Interviewer: The target is a glutaredoxin domain-containing protein from Bacillaceae, and its sequence is MSTSIIVYTQQSCSHCHRQMEWMNKKHIPFEERDISNEDCRNEFLDLEGKGTPLTLLKSKNTNEIITGFNEKMLAKRLLLD
The binder is a nanobody, numbered sequentially along the chain, and it starts as QVQLQESGGGLVQAGGSLRLSCAVSGITVSDNVIYWYRQAPGKQRELVAIILDDGHTNYADSAKGRFTISRDNTKNTVYLQMDNLKPEDTAVYYCNADYGNGDYWGQGTQVTVSS

This is the structural model for those sequences.
């Protein structure tokens, strides 16, 4: 898989928990970045994040951002170039 | 009950082709996202191809240009056409779907590609 996936999260975010559980069940590798950490929070703000989970999908040709947990939106963007 | 059952696996020489089938009951394939995965011995299960409810398809880099996911809505069946097979494609292939809160997997079909 050439797409790297970063999920920006908060501890109190129930949708973050549900998304990460879904991604684990679907064998989708990702990196969690908790925005309680200052560097992760600065990244989240630089991405103009408005809420968690925020999912950054990085491919060779595109970066895409998904706000909130939406299984179909994630599925549509998995395996992007 | 939601059930997925893969078939069409077998032994094939490198360069050959196989078509896998995923027969689905309990849900409608055209209303749901259907996934193909594979798992080689000693490796983690990996996503190979996706067909969305609207018919949009995506492929892992290892599959692009060689594999085609499709469906026949009248048979409620999803296919994975695999062409130009390589020894590294040797794996158990699984189809998968989400429905409600459930995560449903077939039992898998073995594909073995000999050099």
């Amino acid at each position: 898989m050439s797409t790297s996936i970063i999920v920006y999260t908060q501890q109190s975010c129930s949708h973050c928990h549900r998304q990460m559980e879904w991604m684990n069940k679907k064998h989708i590798p990702f990196e969690e970045r908790d925005i309680s950490n200052e560097d992760c929070r600065n990244e989240f703000l630089d991405l103009e994040g408005k809420g968690t989970p925020l999912t950054l999908l990085k491919s060779k040709n595109t970066n895409e951002i998904i706000t909130g947990f939406n299984e179909k939106m994630l599925a549509k963007r998995l395996l992007l170039d | 009950q939601v059930q997925l059952q893969e078939s069409g696996g077998g032994l094939v020489q490198a360069g050959g082709s196989l078509r896998l089938s995923c027969a689905v009951s309990g849900i409608t394939v055209s209303d749901n996202v259907i996934y193909w995965y594979r798992q080689a011995p000693g490796k983690q299960r990996e996503l190979v191809a996706i067909i969305l409810d609207d018919g949009h398809t995506n492929y892992a880099d290892s599959a692009k240009g060689r594999f085609t996911i499709s469906r026949d809505n009248t048979k409620n069946t999803v296919y994975l056409q695999m062409d130009n097979l390589k020894p590294e494609d040797t794996a158990v292939y699984y189809c998968n779907a989400d429905y409600g809160n459930g995560d449903y997997w077939g039992q898998g079909t073995q594909v073995t590609v000999s050099s």
Where does it sit?

Designer: On two helical stretches of the target. One offers Trp22 and Lys26; the other offers Lys72, Ala75, Lys76, Leu78 and Leu79, with Glu71 close by. So the surface mixes positive charge with greasy patches. The binder meets it with its three variable loops, CDR1 to CDR3, and some framework residues. Everything we discuss, structures and effects alike, is a structure prediction model's expectation, not a measurement, and real binding may differ.

Interviewer: Start with leucine 52 to valine, in CDR2. Does it sacrifice predicted binding strength?

Designer: Leu52 lies against the target's Lys76. Yes, predicted strength is sacrificed, by a plain margin, and the running best stays as it was. Val52 touches Ala75 and Lys76, and the binder's Asp54 gains a salt bridge with Lys76, so the contacts don't explain the loss. Valine's smaller size may matter.

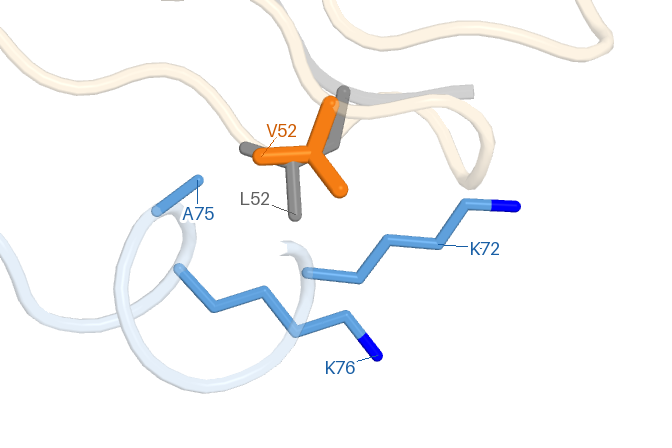
Leucine 52 to valine, with the old side chain gray, the new one orange and target residues Lys72, Ala75 and Lys76 blue. Here and below, any dashes link polar atoms that lie close in one sampled model; the text counts only contacts that most of the models share.

Interviewer: Next, asparagine 96 to phenylalanine, in CDR3. Stronger binder, weaker binder or no change?

Designer: Asn96 hydrogen-bonds to the target's Lys26. The prediction is a much weaker binder, so the substitution is dropped. The model finds no placement it trusts, which leaves no new contacts to read. Phenylalanine's side chain can't hydrogen-bond to that lysine, a likely part of the problem.

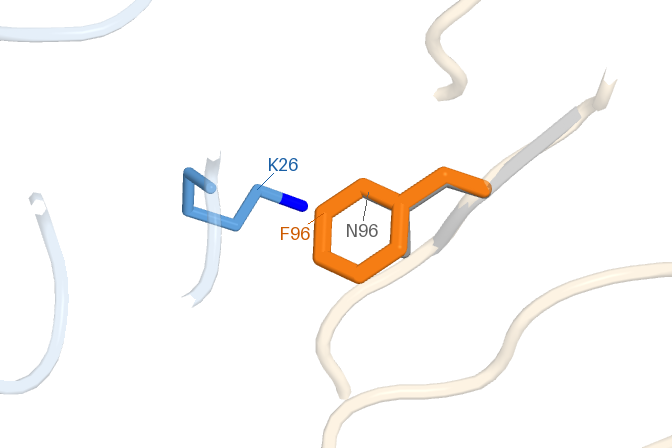
Asparagine 96 to phenylalanine, laid onto the earlier pose beside target residue Lys26.

Interviewer: Now a double mutant: valine 33 to alanine in CDR1 and aspartate 53 to isoleucine in CDR2. What is the consequence for the target?

Designer: Val33 only grazes Lys72 and Ala75, while Asp53 rests on Lys72 and forms a salt bridge with it. Predicted binding is greatly reduced, and the running best is unchanged. The modelled complex becomes unreliable. Isoleucine has no charge to offer Lys72, which may contribute, but the pair can't be separated.

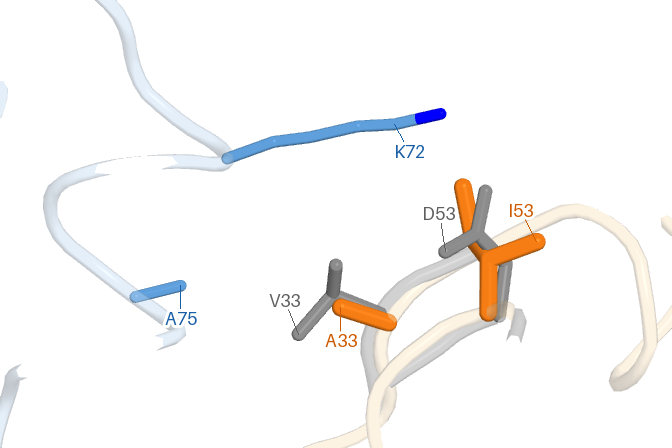
Valine 33 to alanine and aspartate 53 to isoleucine, laid onto the earlier pose near target residues Lys72 and Ala75.

Interviewer: Aspartate 98 to asparagine with aspartate 103 to serine, both in CDR3. Does this pair sacrifice strength?

Designer: Asp98 hydrogen-bonds to Trp22 and pairs with Lys26, though it also sits near Glu71, a like charge. Asp103 forms a second salt bridge with Lys26. Yes, much of the predicted strength goes, and neither substitution is kept. No dependable pose emerges. Losing both acids at once probably leaves Lys26 poorly matched.

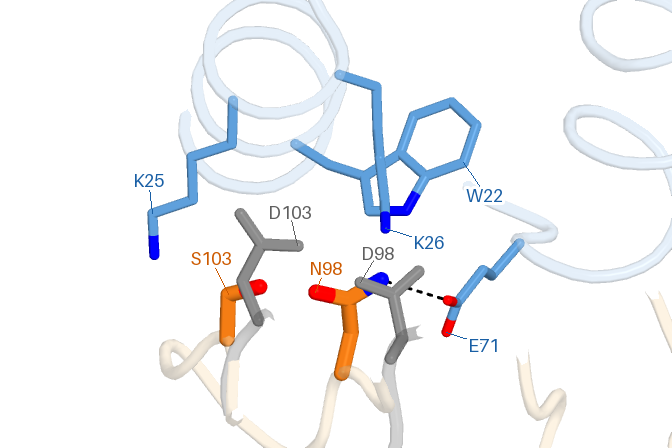
Aspartate 98 to asparagine and aspartate 103 to serine, with target residues Trp22, Lys25, Lys26 and Glu71.

Interviewer: Sort this CDR2 pair: isoleucine 50 to leucine and aspartate 53 to glutamate.

Designer: Ile50 fits against Leu78 and Leu79; Asp53 contacts and pairs with Lys72. Weaker binder, by a plain predicted margin, so the running best stands. Glu53 keeps the salt bridge, but Leu50 makes only slight contact with Ala75 and Leu78. The thinner greasy contact may be the cost, even though leucine is as greasy as isoleucine.

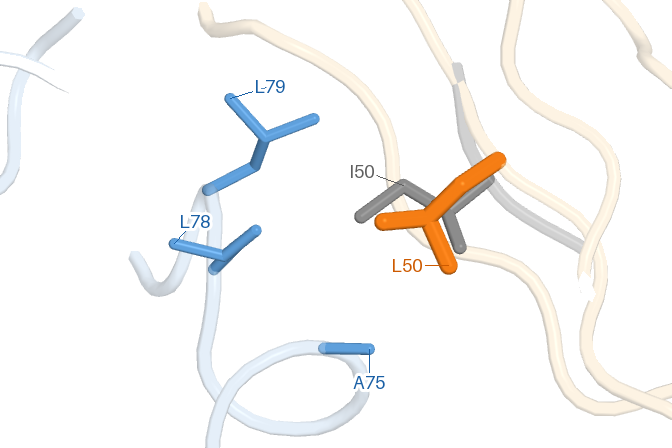
Isoleucine 50 to leucine, with target residues Ala75, Leu78 and Leu79.

Interviewer: Isoleucine 50 to threonine with asparagine 58 to aspartate, also in CDR2. Summarise the consequence.

Designer: Besides Ile50's leucine contacts, Asn58 hydrogen-bonds to the backbone of Lys76 and Leu78 and touches Leu79. Predicted binding is greatly reduced, and both substitutions are discarded. The model can't settle the complex. Threonine is smaller and more polar, a likely poor match for leucines, but aspartate 58 may share the blame.

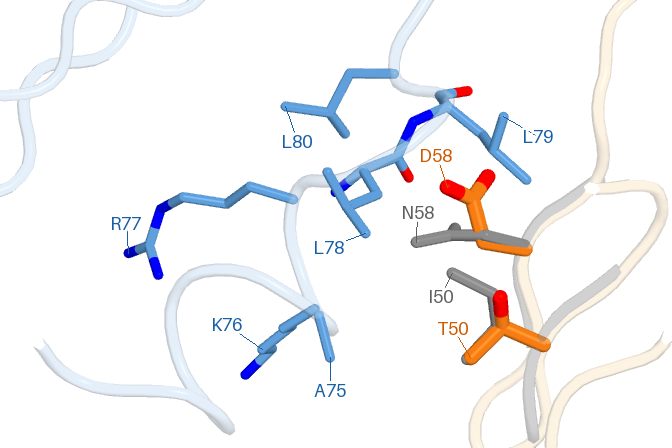
Isoleucine 50 to threonine and asparagine 58 to aspartate, laid onto the earlier pose near target residues Lys76, Leu78 and Leu79.

Interviewer: What about isoleucine 50 to tyrosine alone? Is strength sacrificed?

Designer: The old residue is the same Ile50, against Leu78 and Leu79. No, predicted strength is preserved, but without a gain the running best keeps isoleucine. The binder shifts. Tyr50 hydrogen-bonds to the backbone of Ala75 and Leu79 and covers Leu79 and Leu80. Tyr35 gains a hydrogen bond to Glu71, while Tyr37 and Asn58 lose bonds to the target's backbone. Gains and losses seem to balance.

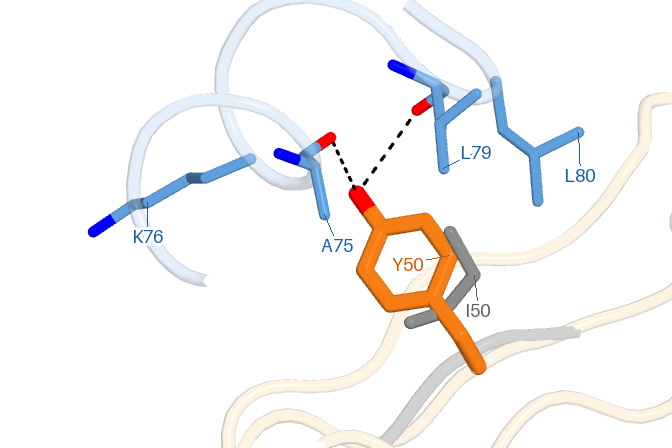
Isoleucine 50 to tyrosine, with the old binder laid onto the new pose and target residues Ala75, Lys76, Leu79 and Leu80.

Interviewer: Tyrosine 35 to glutamine in CDR1, plus leucine 52 to arginine. Stronger, weaker or unchanged?

Designer: Tyr35 lies on Lys26 and Ala75, and Leu52 on Lys76. Much weaker, the model predicts, and the running best stays put. There is no credible pose to inspect. Glutamine gives up the aromatic ring, and arginine brings positive charge towards a lysine; either could hurt.

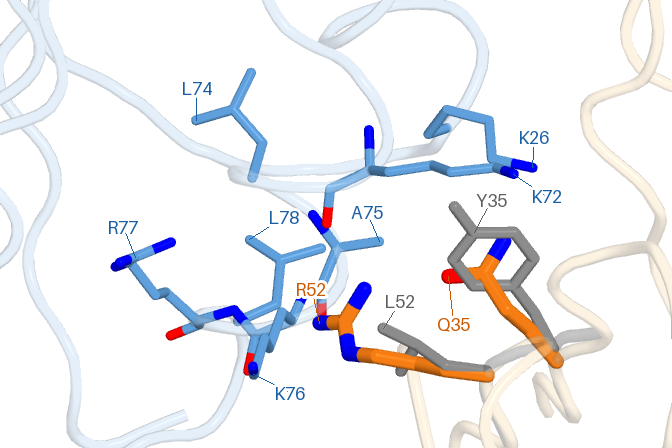
Tyrosine 35 to glutamine and leucine 52 to arginine, laid onto the earlier pose near target residues Lys26, Ala75 and Lys76.

Interviewer: Histidine 56 to aspartate in CDR2 and alanine 97 to tryptophan in CDR3. What happens to binding?

Designer: Both old residues are marginal: His56 brushes Lys76, and Ala97 brushes Lys26. Predicted binding is sharply reduced, and the pair is rejected. The model loses confidence in the arrangement. Tryptophan is far bulkier than alanine, so crowding is a possible cause, though nothing isolates it.

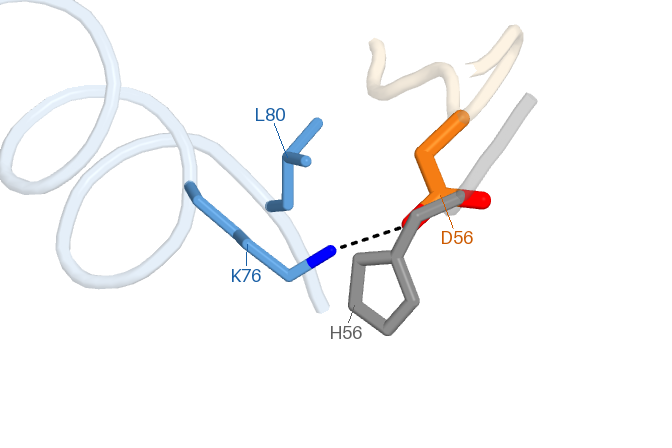
Histidine 56 to aspartate, with target residues Lys76 and Leu80.

Interviewer: Leucine 52 to glutamate. An acid near lysines: does it sacrifice strength?

Designer: Leu52 still rests on Lys76 in the running best. Yes, a large predicted loss, and leucine remains. No trustworthy pose appears. Opposite charge alone doesn't rescue this position; a greasy side chain against the lysine's carbon chain seems to matter more.

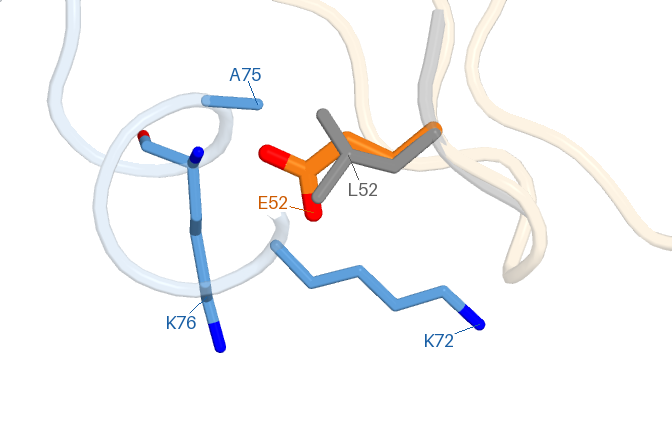
Leucine 52 to glutamate, laid onto the earlier pose near target residues Lys72, Ala75 and Lys76.

Interviewer: Asparagine 101 to tyrosine with aspartate 103 to serine, in CDR3. Which bin?

Designer: Asn101 has no lasting contact with the target, whereas Asp103 pairs with Lys26. Much weaker binder, by prediction, so neither is carried forward. The placement is again unreliable. Losing the acid near Lys26 may contribute, but the larger tyrosine could too.

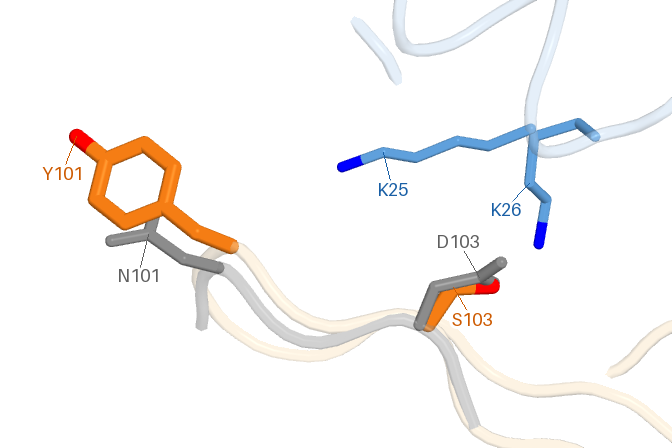
Asparagine 101 to tyrosine and aspartate 103 to serine, laid onto the earlier pose near target residues Lys25 and Lys26.

Interviewer: Leucine 52 to phenylalanine with aspartate 98 to phenylalanine. Summarise the consequence.

Designer: Leu52 covers Lys76. Asp98 bonds to Trp22 and Lys26 but sits near the like-charged Glu71. Predicted binding is enhanced, by a plain margin, and this double mutant becomes the running best. The binder shifts: Phe52 reaches Lys72, Ala75 and Lys76, and Phe98 settles on Glu21, Trp22 and Phe69. Tyr35 now hydrogen-bonds to Trp22 and Glu71, and Val33 meets Glu71. Aromatic contact and relief from the acid's repulsion probably help, but the two substitutions can't be ranked.

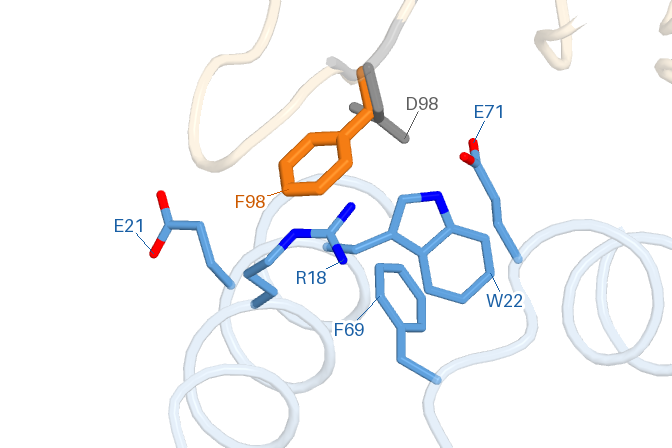
Aspartate 98 to phenylalanine, with the old binder laid onto the new pose and target residues Glu21, Trp22, Phe69 and Glu71.

Interviewer: On that background, tyrosine 35 to valine and aspartate 103 to asparagine. Is strength sacrificed?

Designer: Tyr35 holds Trp22 and Glu71 by hydrogen bonds and touches Lys26; Asp103 now lies against Lys25. Yes, a large predicted loss, and the running best is kept. The model offers no firm pose. Valine can't replace tyrosine's side-chain hydrogen bonds, a likely factor alongside the lost acid.

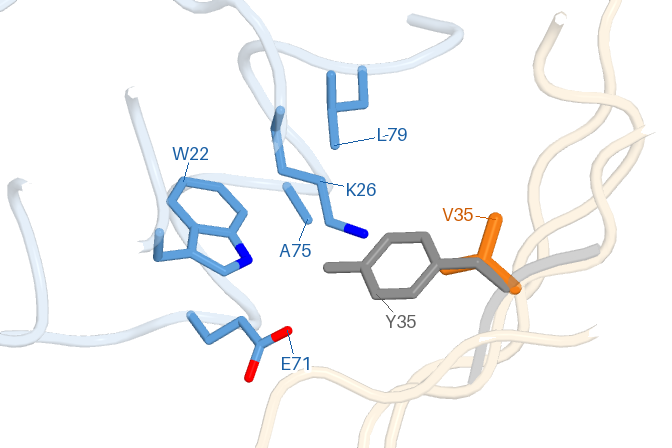
Tyrosine 35 to valine, laid onto the earlier pose near target residues Trp22, Lys26 and Glu71.

Interviewer: Sort asparagine 58 to serine with asparagine 101 to serine.

Designer: Asn58 hydrogen-bonds to the backbone of Leu79, and Asn101 touches Arg18. Stronger binder, by a plain predicted margin, so both serines are carried forward. Yet Ser58 only skims Leu80, Ser101 only skims Arg18 and Glu21, and Asp54 loses its salt bridge with Lys76. The contacts don't explain this gain.

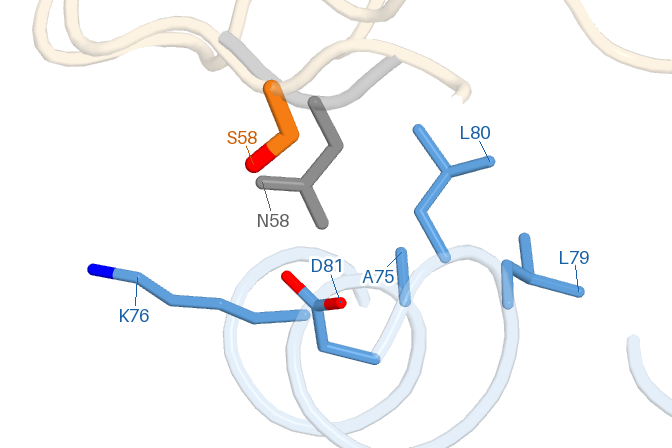
Asparagine 58 to serine, with target residues Lys76, Leu79 and Leu80.

Interviewer: Valine 33 to arginine with phenylalanine 98 to tryptophan. What is the consequence?

Designer: Val33 sits on Glu71, and Phe98 on Glu21, Trp22 and Phe69. Predicted binding is greatly reduced, and both old residues stay. No settled pose is found. Arginine's charge should suit Glu71, so charge doesn't explain the failure; the extra bulk at both positions might.

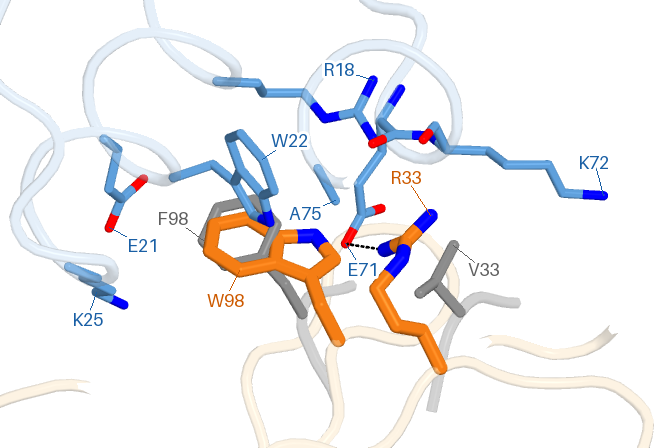
Valine 33 to arginine and phenylalanine 98 to tryptophan, with target residues Glu21, Trp22 and Glu71.

Interviewer: Aspartate 53 to glycine and phenylalanine 98 to tyrosine. Does that sacrifice strength?

Designer: Asp53 now barely meets Lys72, while Phe98 keeps its three contacts. Yes, predicted strength drops plainly, and the running best holds. Tyr98 gains a hydrogen bond to the backbone of Arg18 and keeps Trp22 and Phe69, but loses Glu21. Gly53 touches nothing steadily. The added polarity may not suit this aromatic patch, though glycine could also be responsible.

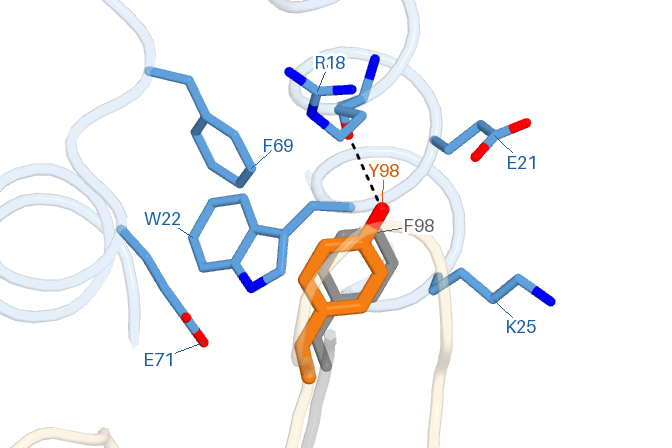
Phenylalanine 98 to tyrosine, with target residues Arg18, Glu21, Trp22 and Phe69.

Interviewer: Valine 33 to aspartate, on its own. Which bin?

Designer: Val33 is in contact with Glu71. Much weaker binder, the model expects, and valine is retained. The pose falls apart in the prediction. An acid facing Glu71 is a like-charge clash, the likeliest reason.

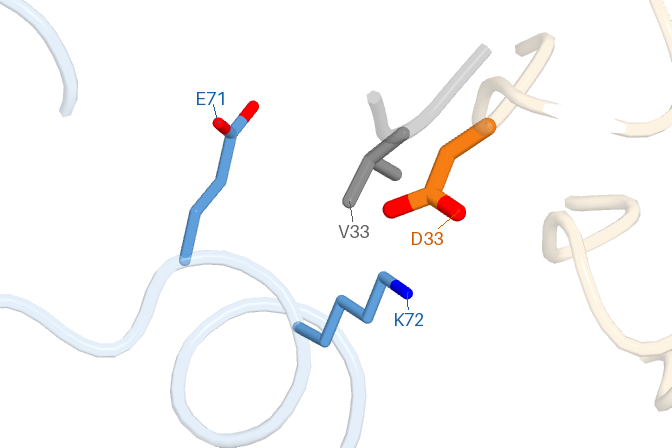
Valine 33 to aspartate, with target residues Glu71 and Lys72.

Interviewer: Tyrosine 35 to histidine with aspartate 53 to threonine. Summarise the consequence.

Designer: Tyr35 bonds to Trp22 and Glu71 and touches Lys26 and Leu79; Asp53 has only faint contact with Lys72. Predicted binding is much reduced, and neither substitution survives. The model commits to no pose. Histidine is smaller and lacks tyrosine's hydroxyl, which may matter more than the weakly engaged Asp53.

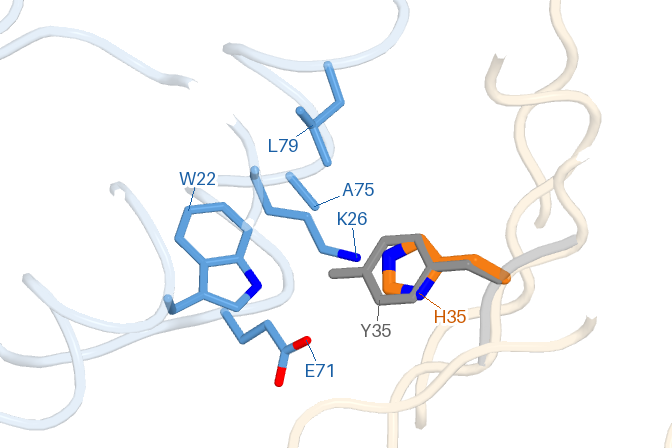
Tyrosine 35 to histidine, laid onto the earlier pose near target residues Trp22, Lys26, Glu71 and Leu79.

Interviewer: And histidine 56 to threonine, alone? Is strength sacrificed?

Designer: His56 makes no steady contact with the target. No, predicted strength improves plainly, and threonine joins the running best. Thr56 hydrogen-bonds to Lys72, a new polar contact that probably accounts for some of the gain.

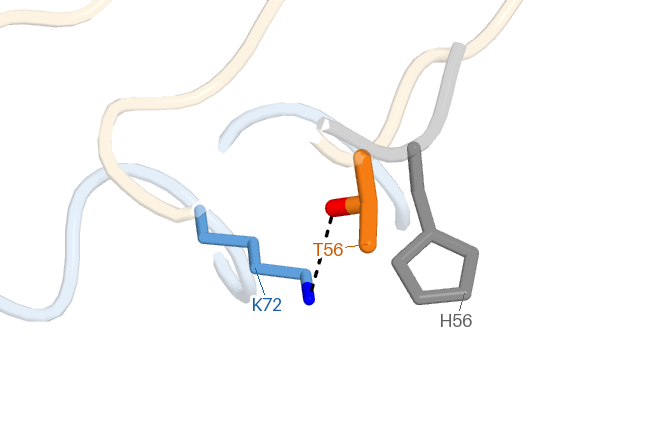
Histidine 56 to threonine, with target residue Lys72.

Interviewer: So where does the design end up?

Designer: This last mutant is the overall best, predicted to bind far better than the start. It carries phenylalanine at 52 and 98, serine at 58 and 101, and threonine at 56: QVQLQESGGGLVQAGGSLRLSCAVSGITVSDNVIYWYRQAPGKQRELVAIIFDDGTTSYADSAKGRFTISRDNTKNTVYLQMDNLKPEDTAVYYCNAFYGSGDYWGQGTQVTVSS

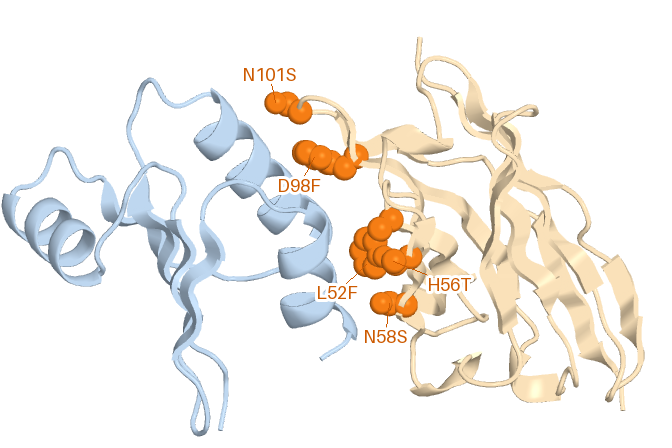
The whole final complex, with the target pale blue, the binder pale orange and the changed side chains as orange spheres.

Interviewer: What does this target want from a binder?

Designer: The predictions favor an aromatic, uncharged side chain at 98, against Trp22 and Phe69. Phenylalanine is the best seen there; tyrosine and tryptophan fare worse, each alongside another change. Position 52 wants a large greasy side chain over Lys72 and Lys76: valine and glutamate lose on their own, and arginine loses in a pair. Tyrosine 35 looks worth keeping for Trp22, Glu71 and Lys26, since all three replacements fail, though always with a partner.

Keep valine at 33, and certainly no acid facing Glu71. At 50, isoleucine or tyrosine serves the leucines. Asparagine 96 suits Lys26, and a small polar threonine at 56 suits Lys72. Acids at 54 and 103 sit well near lysines, although 54 is never varied and 103 only in pairs. The serines at 58 and 101 help together, for reasons the contacts leave open. Above all, avoid matching charge alone: here, shape and greasy contact seem to count as much.